An arginine on the oocyte ribonuclease of the bullfrog Aquarana catesbeiana defines this site: in the starting complex, aspartates from both chains of an antibody Fv converge on it. Every structure and outcome here is predicted, and none rests on a measurement.

Target sequence: QNWATFQQKHIINTPIINCNTIMDNNIYIVGGQCKRVNTFIISSATTVKAICTGVINMNVLSTTRFQLNTCTRTSITPRPCPYSSRTETNYICVKCENQYPVHFAGIGRCP

Starting Fv: VH: QVQLVQSGAEVKKPGASVKVSCKAFGYDPDRYDIHWVRQAPGQGLEWVGWIRFFNGGTNYAQKFQGRVTMTRDTSISTAYMELSRLRSDDTAVYYCARDNLYLEPLDIWGQGTMVTVSS VL: DIQMTQSPSSVSASVGDRVTIACRASESIYTNLNWYQQRPGKAPQLLIYAASSLQSGVPSRFSGSGSGTDFTLTINSLQPEDFATYYCQQFLNDIATFGGGTKLEIK

Numbering is sequential along each chain. Binder residues are marked heavy or light, and all others are the target's. The arginine is Arg36, and its partners are heavy Asp33, heavy Asp99 and light Asp94. Around it, CDR-H3 covers Val37 and Phe104, while CDR-H1 reaches Glu88.

## Light 92 and 93

With light leucine 92 to tyrosine and light asparagine 93 to serine, the candidate is expected to fall short of the starting design. The tyrosine hydrogen-bonds to Gln33 and the Gly32 backbone, but the serine only grazes Ile76, and heavy Asp33 loses its salt bridge to Arg36. The starting design remains the incumbent.

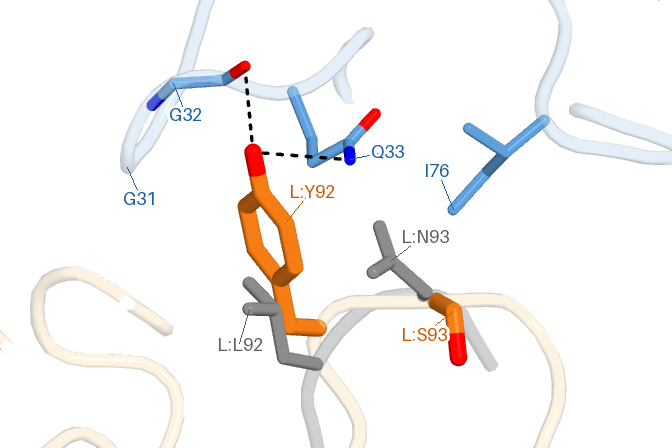
Light leucine 92 to tyrosine and asparagine 93 to serine, old side chains gray and new orange, with target Gly32, Gln33 and Ile76 in blue. Here and below, any dashes link polar atoms that lie close in one sampled model; the text follows the consensus of the predictions, so the two can differ.

## Heavy 31, 57 and 101

For heavy arginine 31 to histidine, glycine 57 to valine and leucine 101 to proline, predicted affinity is far higher. Histidine hydrogen-bonds to Glu88 without holding a full positive charge beside Arg86. Proline rests on Arg36 as well as Val37, and valine brushes Thr74 and Ser84. Less repulsion and closer packing are plausible reasons, though no swap is isolated. All three carry forward.

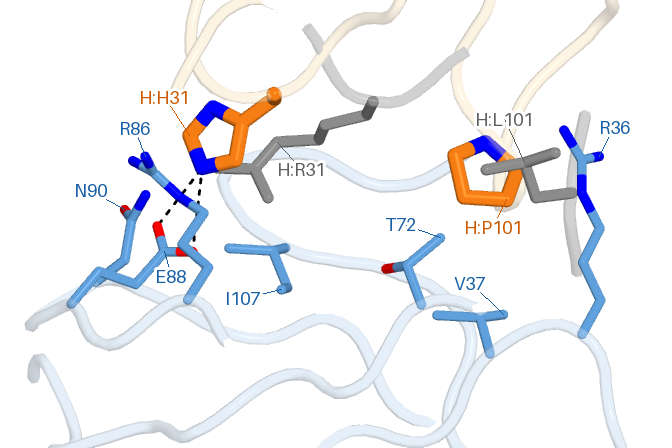
Heavy arginine 31 to histidine and leucine 101 to proline, with Arg36, Val37, Arg86 and Glu88.

## Heavy 52 and 54, light 29

Bearing heavy arginine 52 to serine, heavy phenylalanine 54 to tyrosine and light isoleucine 29 to leucine, the binder is modelled to stick far worse than the incumbent. No reliable pose emerges. Serine is probably too short to replace the arginine's hydrogen bonds to the Thr72 and Arg73 backbone, but the other swaps could contribute.

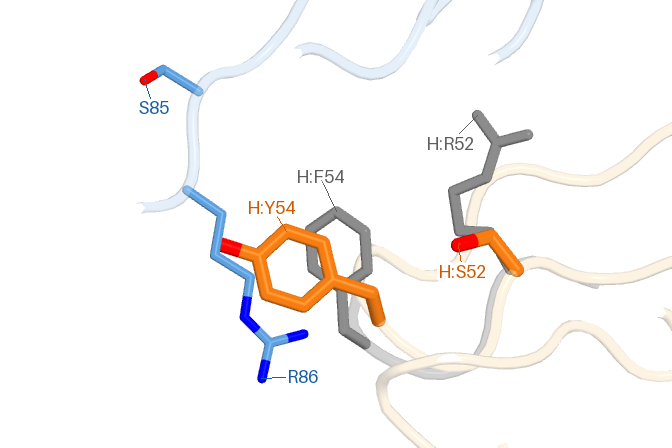
Heavy phenylalanine 54 to tyrosine and arginine 52 to serine near Ser85 and Arg86, with the old binder laid onto the new pose.

## Heavy 28 and 31

The calculations indicate that heavy aspartate 28 to glutamate with heavy histidine 31 to tryptophan strongly disfavors the complex. The pose is too uncertain to read. An indole may be too bulky where the histidine fits against Arg86 and Glu88.

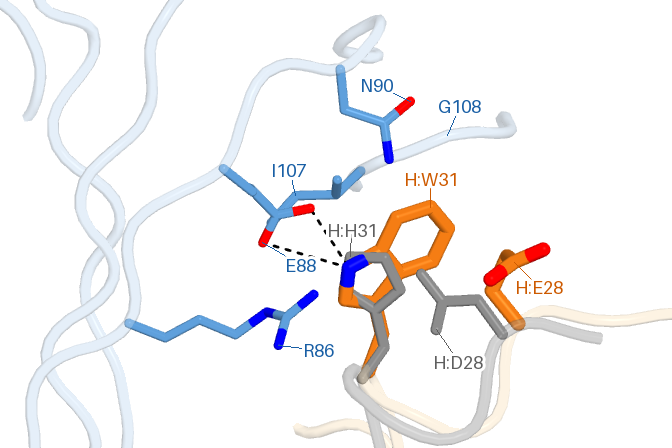
Heavy histidine 31 to tryptophan and aspartate 28 to glutamate, with Arg86, Glu88 and Ile107.

## Heavy 55, light 93

Heavy asparagine 55 to tyrosine with light asparagine 93 to threonine is predicted to reduce affinity sharply. In the incumbent, the heavy asparagine hydrogen-bonds to Ser84 and the light one lies against Ile76. The candidate has no dependable placement, so its contacts cannot tell us which swap matters.

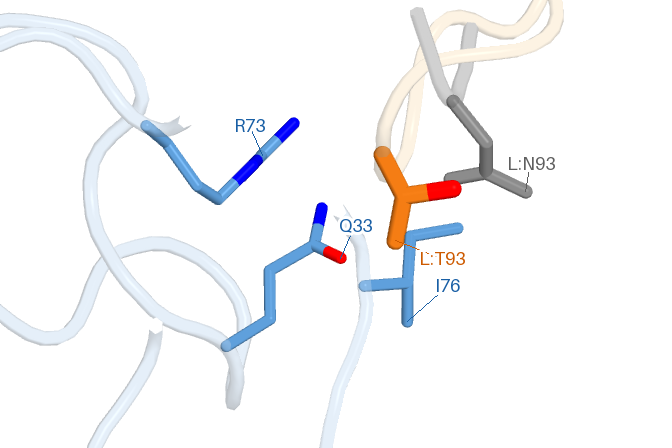
Light asparagine 93 to threonine, with Gln33, Arg73 and Ile76.

## Light 92 and 93 revisited

Given light leucine 92 to tyrosine and asparagine 93 to serine, the candidate is expected to surpass the incumbent, and both swaps are kept. Where the leucine has no stable contact, the tyrosine lies against Gln33 and its backbone hydrogen-bonds to Arg73. The serine again only grazes Ile76. This same pair loses on the starting design, so its value evidently depends on the intervening heavy-chain swaps.

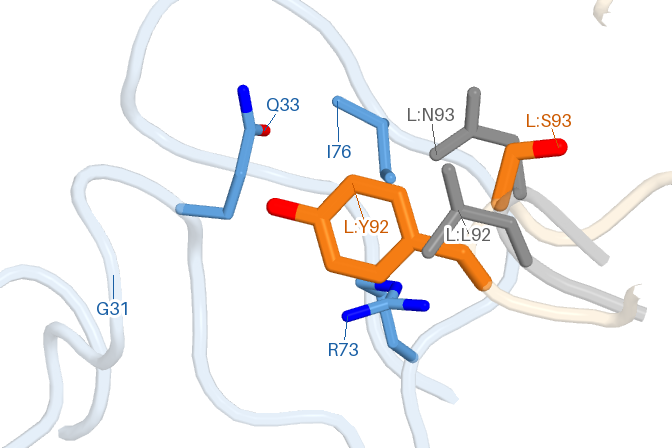
Light leucine 92 to tyrosine and asparagine 93 to serine, with Gln33, Arg73 and Ile76.

## Heavy 102, light 96

For heavy tyrosine 102 to isoleucine with light alanine 96 to proline, computed affinity is lower. Isoleucine keeps Val37 but gives up the tyrosine's hydrogen bonds to Thr39 and its packing against Phe104 and Gly106. Light 96 stays clear of the target, so any effect of the proline is presumably indirect.

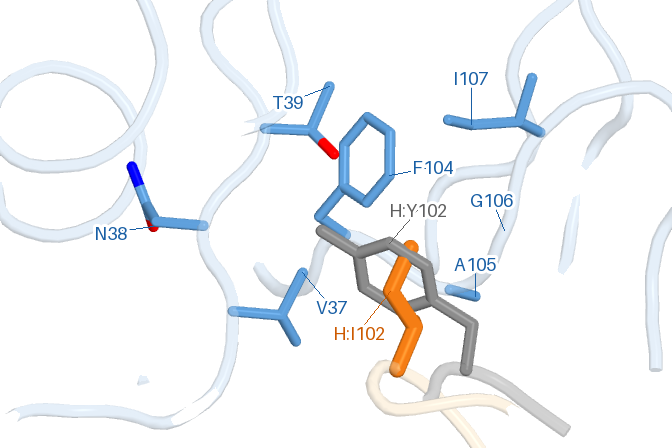
Heavy tyrosine 102 to isoleucine, with Val37, Thr39 and Phe104.

## Heavy 31 and 52

With heavy histidine 31 to arginine and arginine 52 to glutamine, the binder is predicted to hold the target far less well. Heavy Arg31 regains its salt bridge to Glu88, but again sits near the like charge of Arg86. Glutamine keeps the Arg73 backbone bond and loses Thr72 and Ser84.

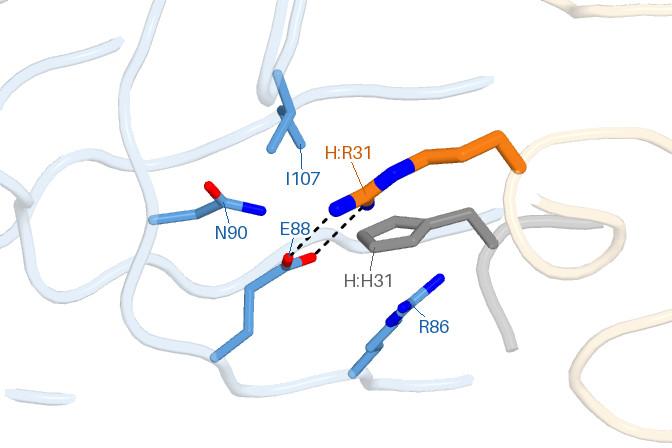
Heavy histidine 31 to arginine, with Arg86, Glu88 and Ile107.

## Heavy 52 and 102

In the calculations, heavy arginine 52 to glutamine with heavy tyrosine 102 to isoleucine slightly favors binding, and this becomes the incumbent. Both swaps shed hydrogen bonds, but isoleucine now meets Phe104 and Ile107, while Arg36 gains heavy Asp33 and heavy Trp50 as partners. Removing a positive charge near Arg36 may help. Each swap also appears in a losing candidate, which casts suspicion on their companions there, heavy Arg31 and light Pro96.

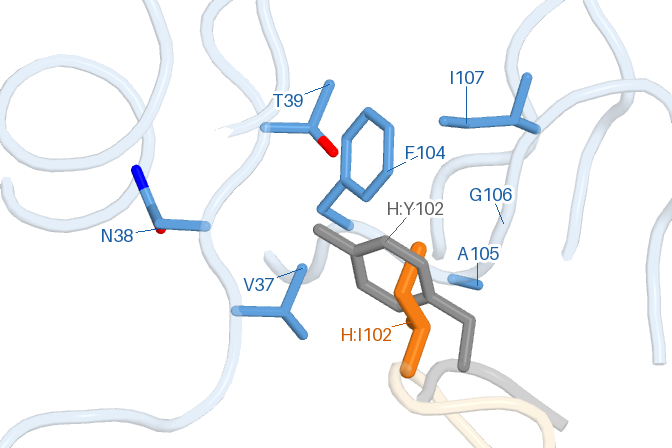
Heavy tyrosine 102 to isoleucine, with Val37, Phe104 and Ile107.

## Heavy 100 and 105

Heavy asparagine 100 to aspartate with heavy proline 105 to threonine is predicted to enhance affinity, and both carry forward. Neither position contacts the target steadily, before or after. Heavy Glu104 settles against Arg36 and light Ser93 hydrogen-bonds to Gln33, perhaps because CDR-H3 adjusts its shape.

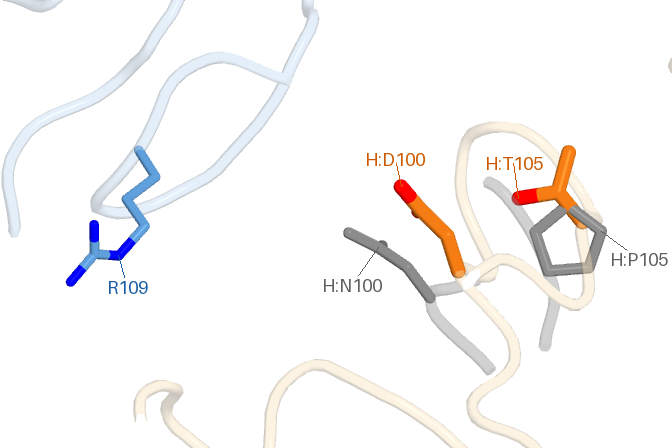
Heavy asparagine 100 to aspartate and proline 105 to threonine, with Arg109.

## Heavy 99 and 104

Given heavy aspartate 99 to phenylalanine and glutamate 104 to aspartate, binding is expected to fall below the incumbent's. Phenylalanine lies against Arg36 but cannot pair with its charge, and the salt bridge from heavy Asp33 goes too. A new bridge from heavy Asp104 apparently does not compensate.

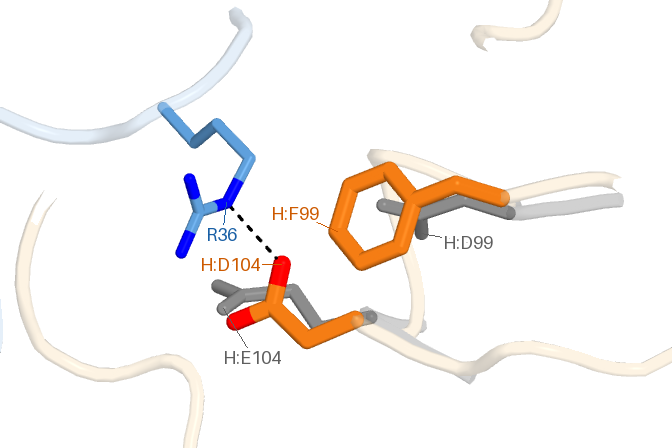
Heavy aspartate 99 to phenylalanine and glutamate 104 to aspartate, with Arg36.

## Heavy 101, light 93

For heavy proline 101 to leucine with light serine 93 to aspartate, modelled affinity is lower. Leucine keeps Val37 but leaves Arg36, which also loses heavy Trp50. The aspartate drops the serine's hydrogen bond to Gln33 and forms no salt bridge in return. Either swap could account for the decline.

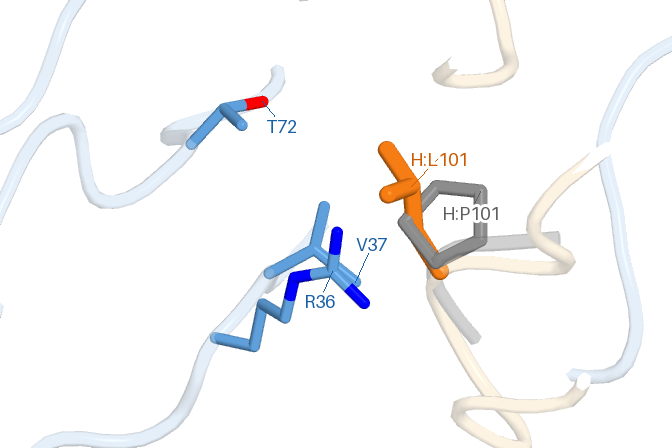
Heavy proline 101 to leucine, with Arg36, Val37 and Thr72.

## Heavy 31, light 94

Carrying heavy histidine 31 to asparagine and light aspartate 94 to tyrosine, the binder is predicted to stick far worse. Asparagine hydrogen-bonds to Arg86 instead of Glu88. Tyrosine spreads over Thr74, Ser75 and Ile76 at the cost of the Arg73 salt bridge, and heavy Pro101 comes away from Arg36 and Val37.

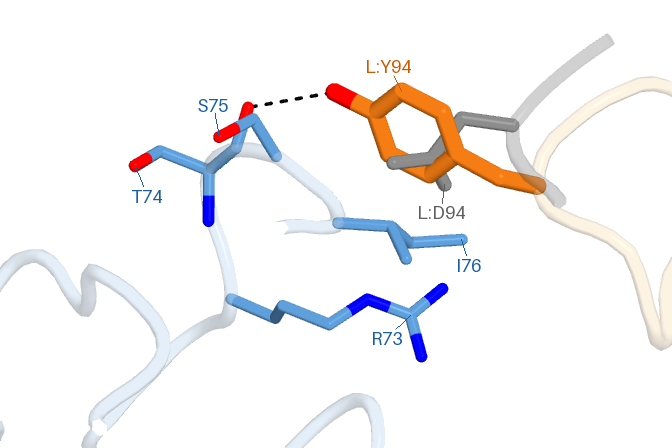
Light aspartate 94 to tyrosine, with Arg73, Thr74, Ser75 and Ile76.

## Heavy 102, light 94

The calculations suggest that heavy isoleucine 102 to tyrosine with light aspartate 94 to tyrosine disfavors the complex. The heavy tyrosine recovers Val37 and Thr39, and the light one packs broadly, but the Arg73 salt bridge is again missing. Both candidates with light Tyr94 lose, suggesting that charge matters more than surface here.

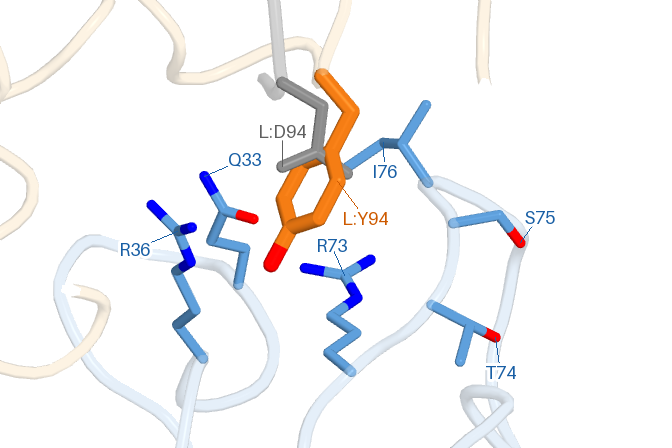
Light aspartate 94 to tyrosine, with Arg36, Arg73 and Ile76.

## Heavy 57, 101 and 102

Together, heavy valine 57 to glycine, proline 101 to leucine and isoleucine 102 to tyrosine are predicted to reduce affinity greatly. Glycine cannot reach Thr74 and leucine again abandons Arg36. The tyrosine's restored hydrogen bond to Thr39 and wider packing seem insufficient to offset those losses.

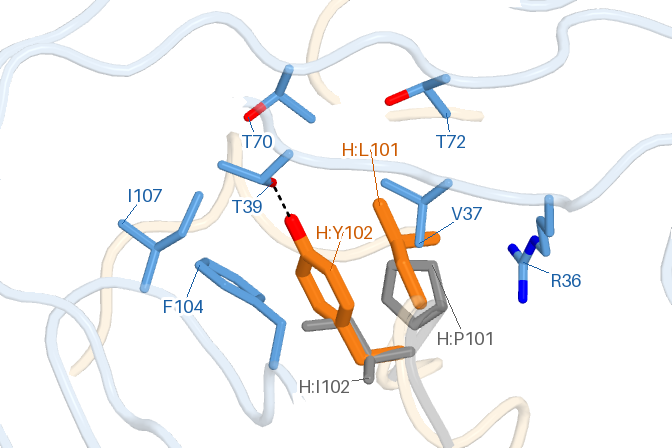
Heavy isoleucine 102 to tyrosine and proline 101 to leucine, with Arg36, Val37, Thr39 and Phe104.

## What the target wants

The best design, predicted to bind far better than the start, carries heavy His31, Gln52, Val57, Asp100, Pro101, Ile102 and Thr105, with light Tyr92 and Ser93.

Final Fv: VH: QVQLVQSGAEVKKPGASVKVSCKAFGYDPDHYDIHWVRQAPGQGLEWVGWIQFFNGVTNYAQKFQGRVTMTRDTSISTAYMELSRLRSDDTAVYYCARDDPILETLDIWGQGTMVTVSS VL: DIQMTQSPSSVSASVGDRVTIACRASESIYTNLNWYQQRPGKAPQLLIYAASSLQSGVPSRFSGSGSGTDFTLTINSLQPEDFATYYCQQFYSDIATFGGGTKLEIK

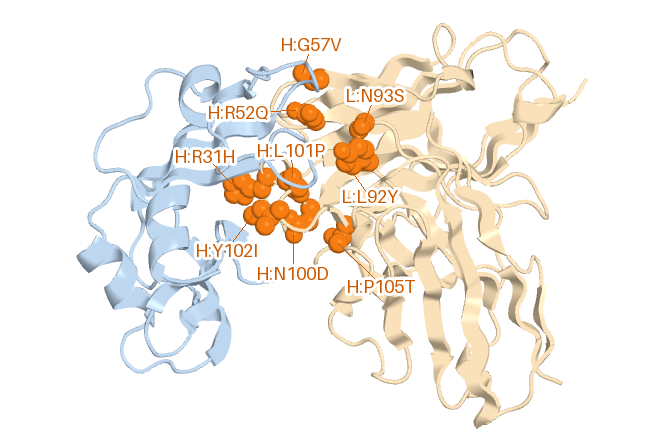
The final complex, target pale blue and binder pale orange, with side chains that differ from the start as orange spheres.

The predictions favor acids placed against the target's arginines: heavy Asp33 and Asp99 on Arg36, and light Asp94 on Arg73. They also favor close packing around Arg36 from heavy Trp50, Pro101 and Glu104.

Further out, they prefer histidine at heavy 31 for Glu88, a compact hydrophobe at heavy 57 for Thr74, and a hydrogen-bonding side chain at heavy 52 long enough to reach the Arg73 backbone. Heavy 102 supplies nonpolar surface for Phe104, while light Tyr92 and Ser93 engage Gln33.

They argue against replacing the salt-bridging aspartates with aromatics, putting arginine or tryptophan at heavy 31, and returning heavy 101 to leucine. Every preference comes from grouped swaps, and the same pair can lose in one background and win in another, so each is best judged with its neighbors in place.